# A helical minibinder against a bacterial fructose transport protein

The starting design is a 66-residue minibinder that lays two helices against its target, a portion of the bacterial PTS system fructose-specific EIIABC component. All structures and outcomes described here are computed predictions, with no binding measurements behind them.

Target sequence: MNLADNLRDGRILISIEGRTKADILKSMIAVLENQGIISNSEKLFADFLDRESKGSTGIGNGIAIPHVRSDQVQQLEYVFANSVEGVDFESLDGEPVHILFLMVAPAGSHGIHIKALARISRILNDEGTRVRLRKAATPDEIIQLIRDREEELG

Starting binder sequence: PSAMERMRERLYEMNFIDSMEFVRENGLGGDLSEEEARRRVRRRVRRLVDRWLAGDDSDEDDDEDE

A model of the two together, with the target as the first chain:
Amino acid sequence: MNLADNLRDGRILISIEGRTKADILKSMIAVLENQGIISNSEKLFADFLDRESKGSTGIGNGIAIPHVRSDQVQQLEYVFANSVEGVDFESLDGEPVHILFLMVAPAGSHGIHIKALARISRILNDEGTRVRLRKAATPDEIIQLIRDREEELG
Amino acid sequence: PSAMERMRERLYEMNFIDSMEFVRENGLGGDLSEEEARRRVRRRVRRLVDRWLAGDDSDEDDDEDE
Repeated sequence: MNLADNLRDGRILISIEGRTKADILKSMIAVLENQGIISNSEKLFADFLDRESKGSTGIGNGIAIPHVRSDQVQQLEYVFANSVEGVDFESLDGEPVHILFLMVAPAGSHGIHIKALARISRILNDEGTRVRLRKAATPDEIIQLIRDREEELG
Repeated sequence: PSAMERMRERLYEMNFIDSMEFVRENGLGGDLSEEEARRRVRRRVRRLVDRWLAGDDSDEDDDEDE
């Protein structure tokens, strides 16, 4: 499944300015709960906090990919958020985060999340794409930008 | 500083943490010392990250290299 196709189901939060790391995670997880993808948002939130405590999920350039493995999902699930001003996601480099890709992978996946994390990183390894994504004002704009980038990578 | 190199290093670290947890949860380390287990995981993570970042869609090193 292409990343852009996964985001078309209302998986995009625009302009998350002035929010804390905990509130951002809760809001992104709520998207999956509201769509019926997960049933226990409190457990999933605790899982994300536990993962974040073990090491940064920031990949630089204002990007973070918070992620966990969970038995609540049957396939890779994503939620996107942007911030023009940047948010404090407690990154190791001390820089604000402008682009968040939250990912939940099925429990027991053996390396599938390595491939997914690398794919997200490869898509975002383009400055023009990053600048446009952080400034995008609508979900359709986000989806089109990601789709265009995916087609470039082929 | 190279944006690509920083991203690659971050992916190495991030996936190392995830992979060590997976290995320990499933008992895949066997009789290996902790140092040996970490070294094997680091090598595999670096190989897979480098391959996927380069756009190589081969899955030869997924479950088959277990």

Helix 1 provides most of the interface. At one end, binder Met7 and Leu11 rest on a patch formed by target Ile59, Leu117 and Ser121. Farther along, the binder's acidic Asp18, Glu21 and Glu25 pair with target Arg51, Lys54 and Arg69, respectively. From helix 2, binder Leu48 and Trp52 meet the target helix that carries Ile114.

## The nonpolar faces of the helices

The first candidate combines Met4Phe and Phe22Tyr. Binder Met4 only grazes target Asn125, while binder Phe22 lies against target Arg69, Gly108, Ser109 and His110. The prediction is that this variant will gain affinity, and it becomes the incumbent, the best design so far and the base for further changes. Phe4 remains marginal, but Tyr22 keeps most of the ring's contacts and adds a hydrogen bond to the backbone of target Gly108. That bond is a plausible cause, though neither change is tested alone.

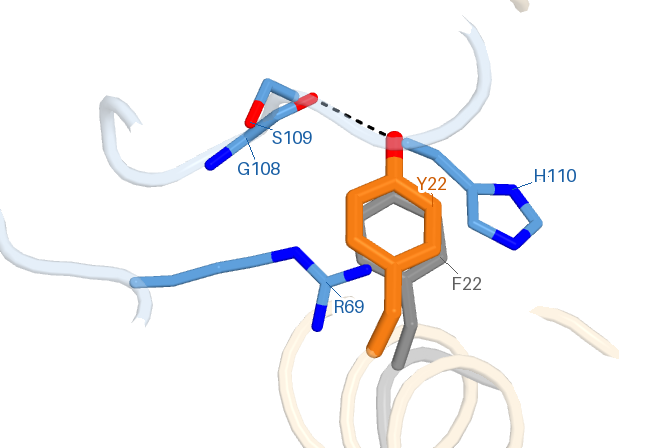
Phe22Tyr, with the old side chain in gray, the new one in orange, and target Arg69, Gly108, Ser109 and His110 in blue. Throughout, dashed lines are the polar contacts of just the one model drawn; the text counts only contacts that most of the models share.

Next come Met14Ile and Trp52Leu. Binder Met14 touches target Thr57, His67 and Leu117, and binder Trp52 covers target Gly111, Ile114 and Lys115. Were the binder to take on both, the expected result would be improved binding, so both are carried forward. Ile14 keeps only target Thr57, Leu52 sits on target Ile114, Lys115 and Ala118, and binder Arg10 trades a salt bridge with target Asp93 for hydrogen bonds to the target backbone at Ser56 and Gly58. The more compact side chains may together let the helices settle better.

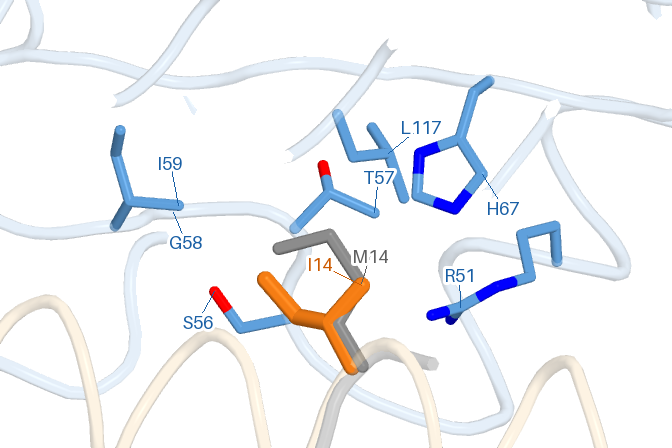
Met14Ile among target residues including Thr57, His67 and Leu117.

## Helix 1 and its charged partners

Asp18Val and Glu25Met replace two acids with nonpolar residues. Binder Asp18 forms a salt bridge with target Arg51 and hydrogen bonds with target His67 and His113, while binder Glu25 pairs with target Arg69. In the modelled complex, this variant binds far less favorably than the incumbent. It cannot be placed reliably, so its contacts are unknown. Losing the acids probably leaves a basic surface without partners, but the cost cannot be divided between the changes.

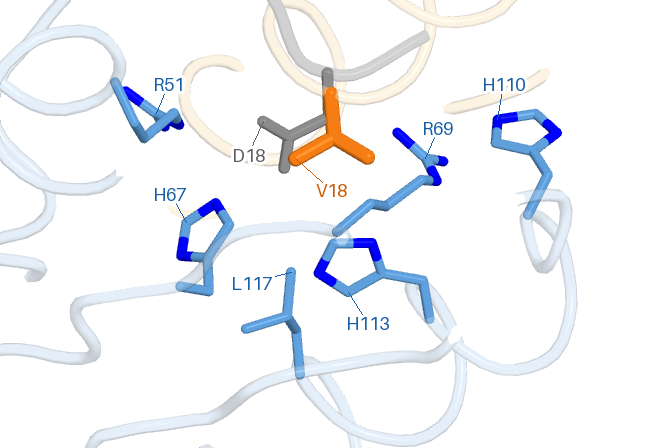
Asp18Val, shown with target residues including Arg51, His67 and His113.

Another candidate pairs Ile14Ser with Glu21Arg. Binder Ile14 rests on target Thr57, and binder Glu21 forms a salt bridge with target Lys54. This variant is predicted to lose a great deal of affinity, and no trustworthy arrangement of the complex emerges. Serine gives up nonpolar bulk, and arginine would put a positive charge beside the target's lysine. Either or both could be responsible.

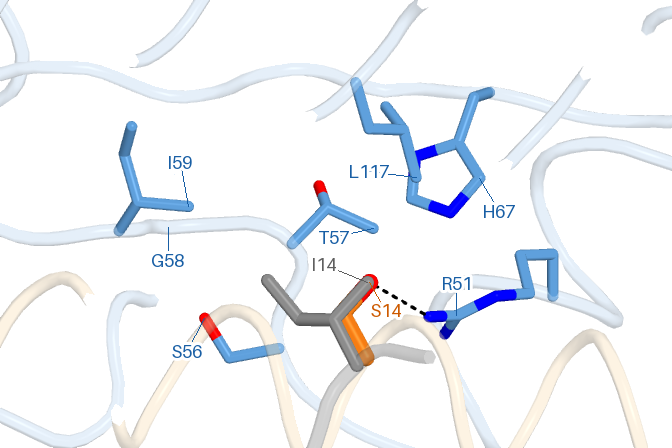
Ile14Ser, shown with target residues including Arg51, Thr57 and Ile59.

Arg10Ala and Glu21Asp shorten two side chains. Binder Arg10 touches target Ile59 and bonds to the neighboring backbone, while binder Glu21 pairs with target Lys54. With both changes, predicted binding would be about the same, so the incumbent stays. Asp21 preserves the salt bridge, and Ala10 still touches target Ile59 but loses the hydrogen bonds. New contacts elsewhere, including a backbone hydrogen bond from binder Ala3 to target Asn61, may compensate.

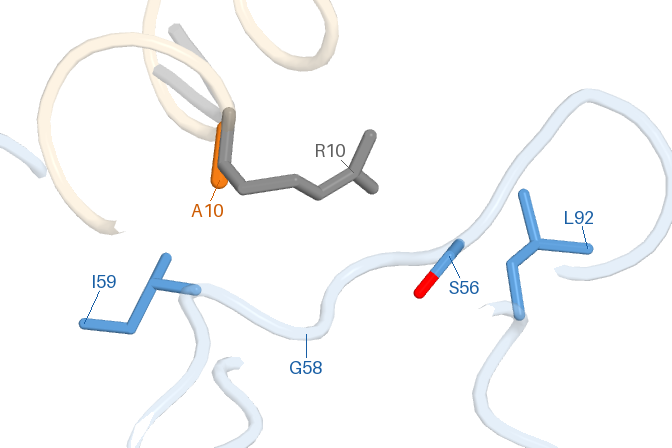
Arg10Ala beside target Ser56, Gly58, Ile59 and Leu92.

## Around target Ile114 and Lys54

Asn15Val alters a polar binder residue that lies against target Ile114. In the modelled complex, this variant binds more favorably, and it becomes the incumbent. Val15 touches the same isoleucine, while binder Phe4, Leu11 and Leu48 gain contacts with target Asn125, Ala118 and Ile114, respectively. Binder Tyr22 loses its packing against target Gly108. Valine probably helps because burying an amide against hydrocarbon costs hydrogen bonds to water, a price that a nonpolar side chain avoids.

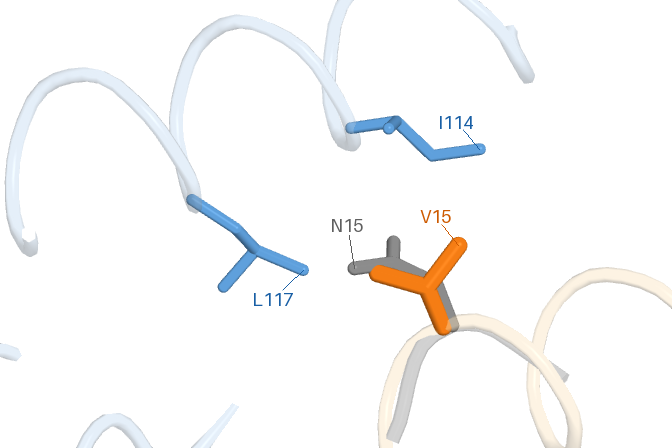
Asn15Val beside target Ile114 and Leu117.

Glu21Thr arrives with Glu60Asp. Binder Glu21 holds its salt bridge to target Lys54, whereas Glu60, in the binder's tail, has no lasting target contact. The variant is expected to keep roughly the incumbent's affinity and is not adopted. Thr21 hydrogen-bonds to the lysine, which may substitute for the charge pair, and Asp60 stays out of the interface.

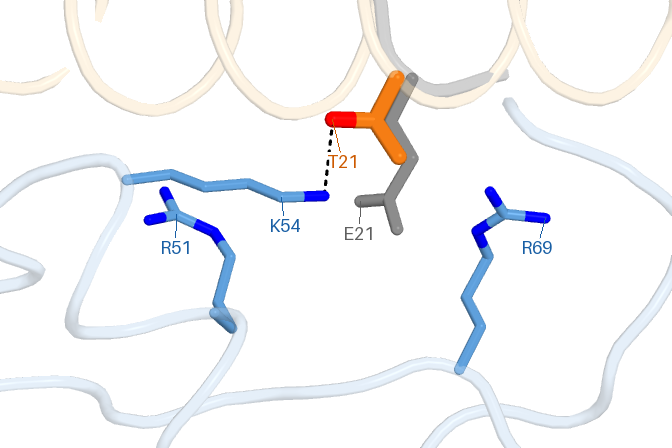
Glu21Thr near target Arg51, Lys54 and Arg69.

Leu52Val shortens the binder side chain that spans target Ile114, Lys115 and Ala118. Were the binder to adopt it, the computed result would be weaker binding. Val52 touches target Lys115, Ala118 and Arg119 but no longer reaches Ile114. That lost nonpolar contact may explain the result, along with valine's lower preference for helices.

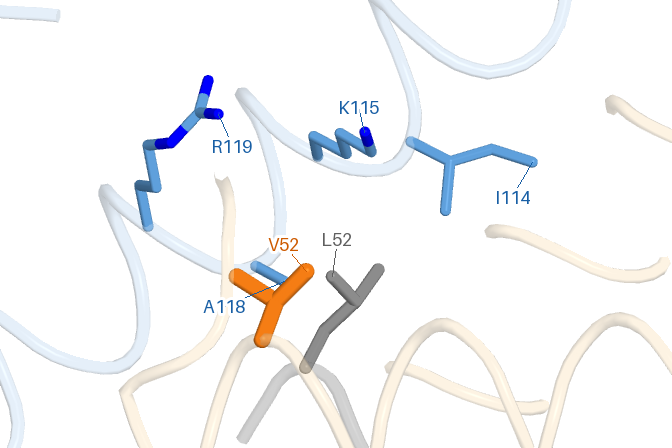
Leu52Val beside target Ile114, Lys115, Ala118 and Arg119.

Leu52Phe and Ala54Leu add bulk to helix 2. Binder Leu52 again starts on target Ile114, Lys115 and Ala118, while binder Ala54 just brushes target Arg122. In simulations, this variant is predicted to bind less favorably than the incumbent. Both new residues keep their predecessors' partners, so the local contacts do not explain the loss. An aromatic ring may fit less well than leucine, but Leu54 could also contribute.

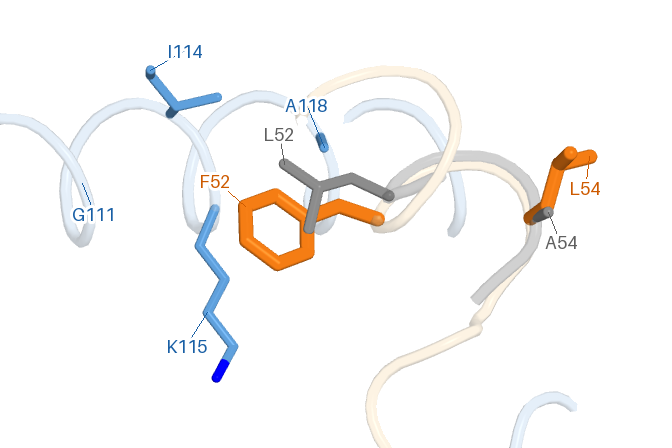
Leu52Phe and Ala54Leu, with target Gly111, Ile114, Lys115 and Ala118.

## The outskirts and the middle of helix 1

Asp61Thr removes a charge from the binder's tail, where Asp61 has no regular target partner. The variant is predicted to keep about the same affinity and is set aside. Thr61 finds no partner either, which probably accounts for the lack of effect.

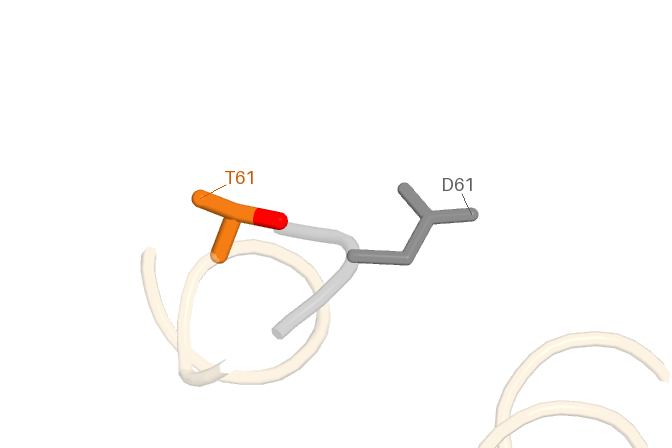
Asp61Thr, with no target residue near enough to draw.

Ala37Leu enlarges a helix 2 residue that lies outside the interface. Were the binder to carry it, modelled binding would be essentially unchanged. Leu37 does not engage the target, so its added nonpolar surface presumably has nothing there to cover.

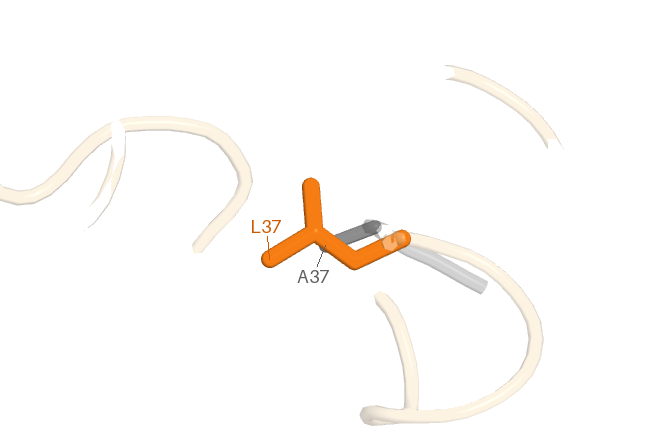
Ala37Leu, too far from the target for any of its residues to appear.

Glu21Thr now comes alone, again replacing the salt-bridge partner of target Lys54. In the computed complex, it binds about as favorably as the incumbent, which is retained. Thr21 once more hydrogen-bonds to the lysine, suggesting that a neutral polar partner is enough here.

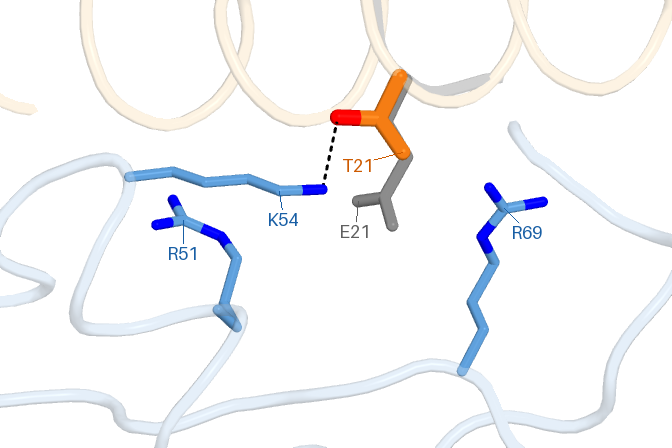
Glu21Thr with target Arg51, Lys54 and Arg69.

Glu36Gln neutralizes a helix 2 residue with no persistent target contact. Predicted affinity stays near the incumbent's. Gln36 is equally uninvolved, so this charge appears to matter little to the target.

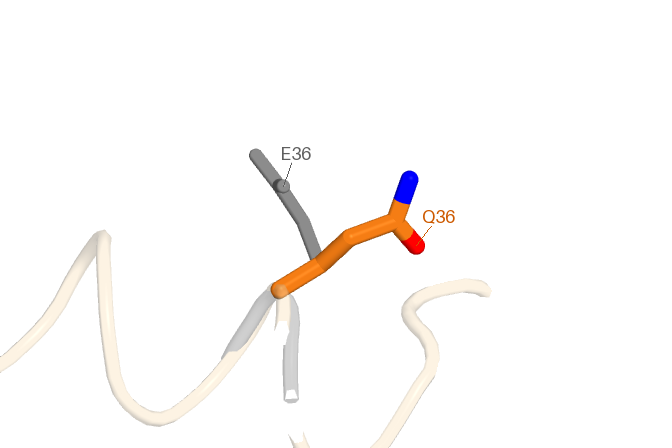
Glu36Gln, with no target residue in drawing range.

Ile14Gln changes a binder residue that rests on target Thr57 and, in this incumbent, makes a backbone hydrogen bond to target Arg51. Were the binder to take it on, the expected result would be weaker binding. Yet Gln14 hydrogen-bonds to target Arg51 and the Ser56 backbone, and touches target Thr57 and Ile59. Meanwhile, binder Met7 loses target Ile59, and binder Arg10 loses its bond to target Gly58. The new bonds may not repay the cost of stripping water from an amide and disturbing its neighbors.

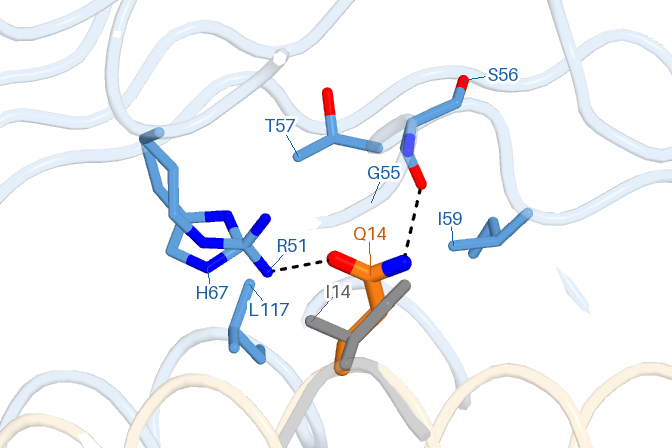
Ile14Gln among target residues including Arg51, Ser56, Thr57 and Ile59.

## The binder's termini and the interface rim

Asp65Val and Glu66Asn replace two acids at the binder's C-terminus, neither in steady contact with the target. In simulations, this variant is predicted to bind about as favorably as the incumbent. Val65 skims target His110, apparently too lightly to matter, and Asn66 remains free.

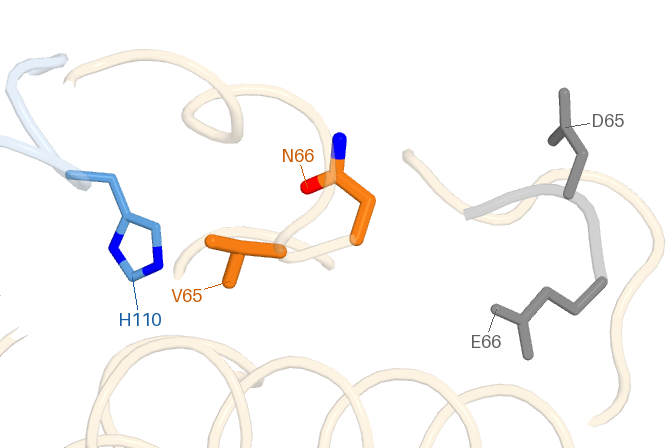
Asp65Val and Glu66Asn with target His110, the old binder overlaid on the new pose.

Ser2Thr adds a methyl group near the binder's N-terminus, where Ser2 makes no stable target contact. The variant is expected to roughly match the incumbent's affinity. Thr2 is likewise unengaged, the likely reason that little changes.

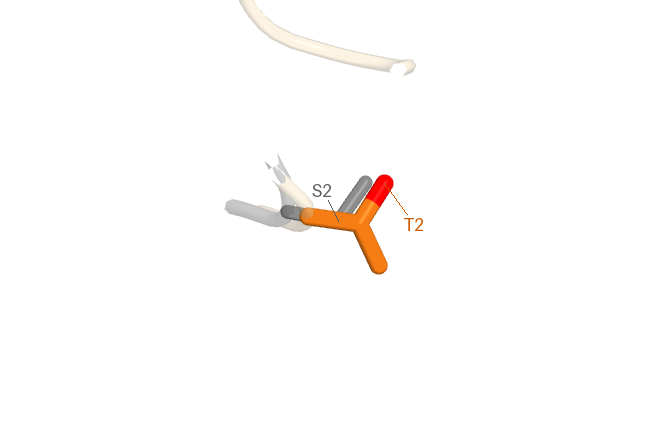
Ser2Thr, with no target residue close enough to show.

Glu66Asn is then tried alone, on a tail residue with no settled target partner. With this change, computed binding would stay about the same. Asn66 gains no contact, consistent with a tail tip that contributes little.

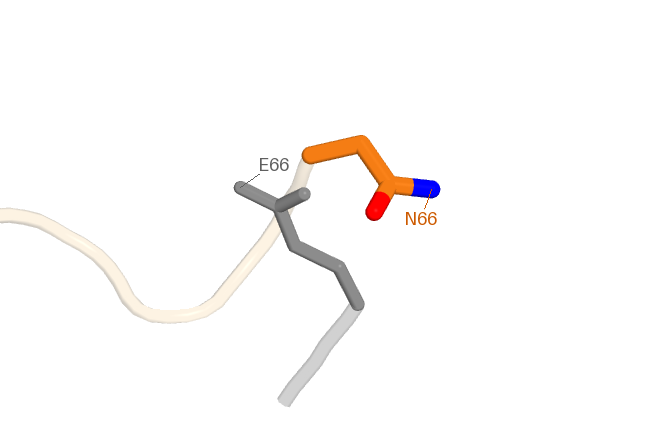
Glu66Asn, with the old binder overlaid on the new pose and no target residue near enough to draw.

Another candidate joins Glu21Thr with Ser58Pro. Binder Glu21 pairs with target Lys54, while binder Ser58 has no regular target contact. In the modelled complex, the variant binds about as favorably as the incumbent and is not kept. Thr21 only grazes target Lys54 and Arg69, while target Lys115 gains a backbone hydrogen bond with binder Pro58 and a salt bridge with binder Asp57. These gains may offset the loss, or be too exposed to water to count for much.

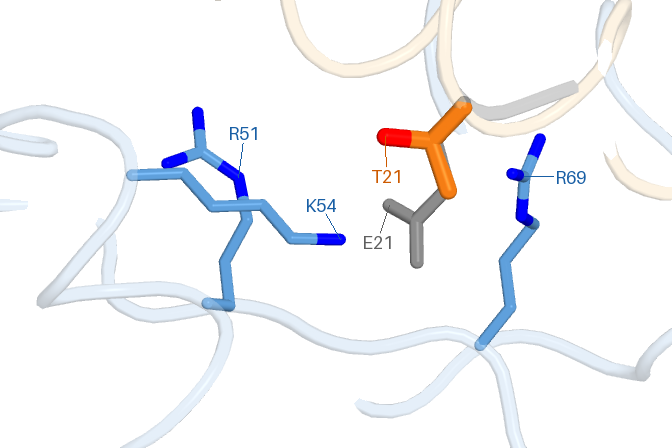
Glu21Thr alongside target Arg51, Lys54 and Arg69.

## The whole interface

The best design carries Met4Phe, Met14Ile, Asn15Val, Phe22Tyr and Trp52Leu. It is predicted to bind far better than the starting design, and its interface is modelled with confidence.

Final binder sequence: PSAFERMRERLYEIVFIDSMEYVRENGLGGDLSEEEARRRVRRRVRRLVDRLLAGDDSDEDDDEDE

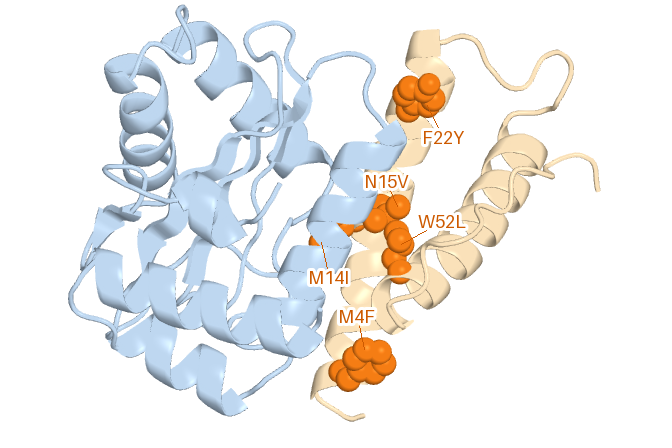
The final complex, with the target in pale blue, the binder in pale orange and side chains that differ from the start as orange spheres.

The predictions favor a binder that meets the target's basic patch with acids: Asp18 against target Arg51, His67 and His113, and Glu25 against target Arg69. Binder position 21 accepts glutamate, aspartate or threonine opposite target Lys54. Binder Tyr22 lies against target Arg69 and His110, and binder Met7 and Arg10 cover the target loop around Ile59, though the arginine appears replaceable.

Elsewhere, the predictions favor aliphatic side chains of matched size: binder Ile14 on target Thr57, binder Val15 on target Ile114, and binder Leu52 across target Ile114, Lys115 and Ala118. They argue against a polar residue at binder position 14 or valine at 52. From paired changes only, they also caution against removing the acids at 18 and 25 together, or placing arginine at 21 or an aromatic ring at 52. Changes to the binder's termini, tail and noncontacting helix positions offer little predicted gain.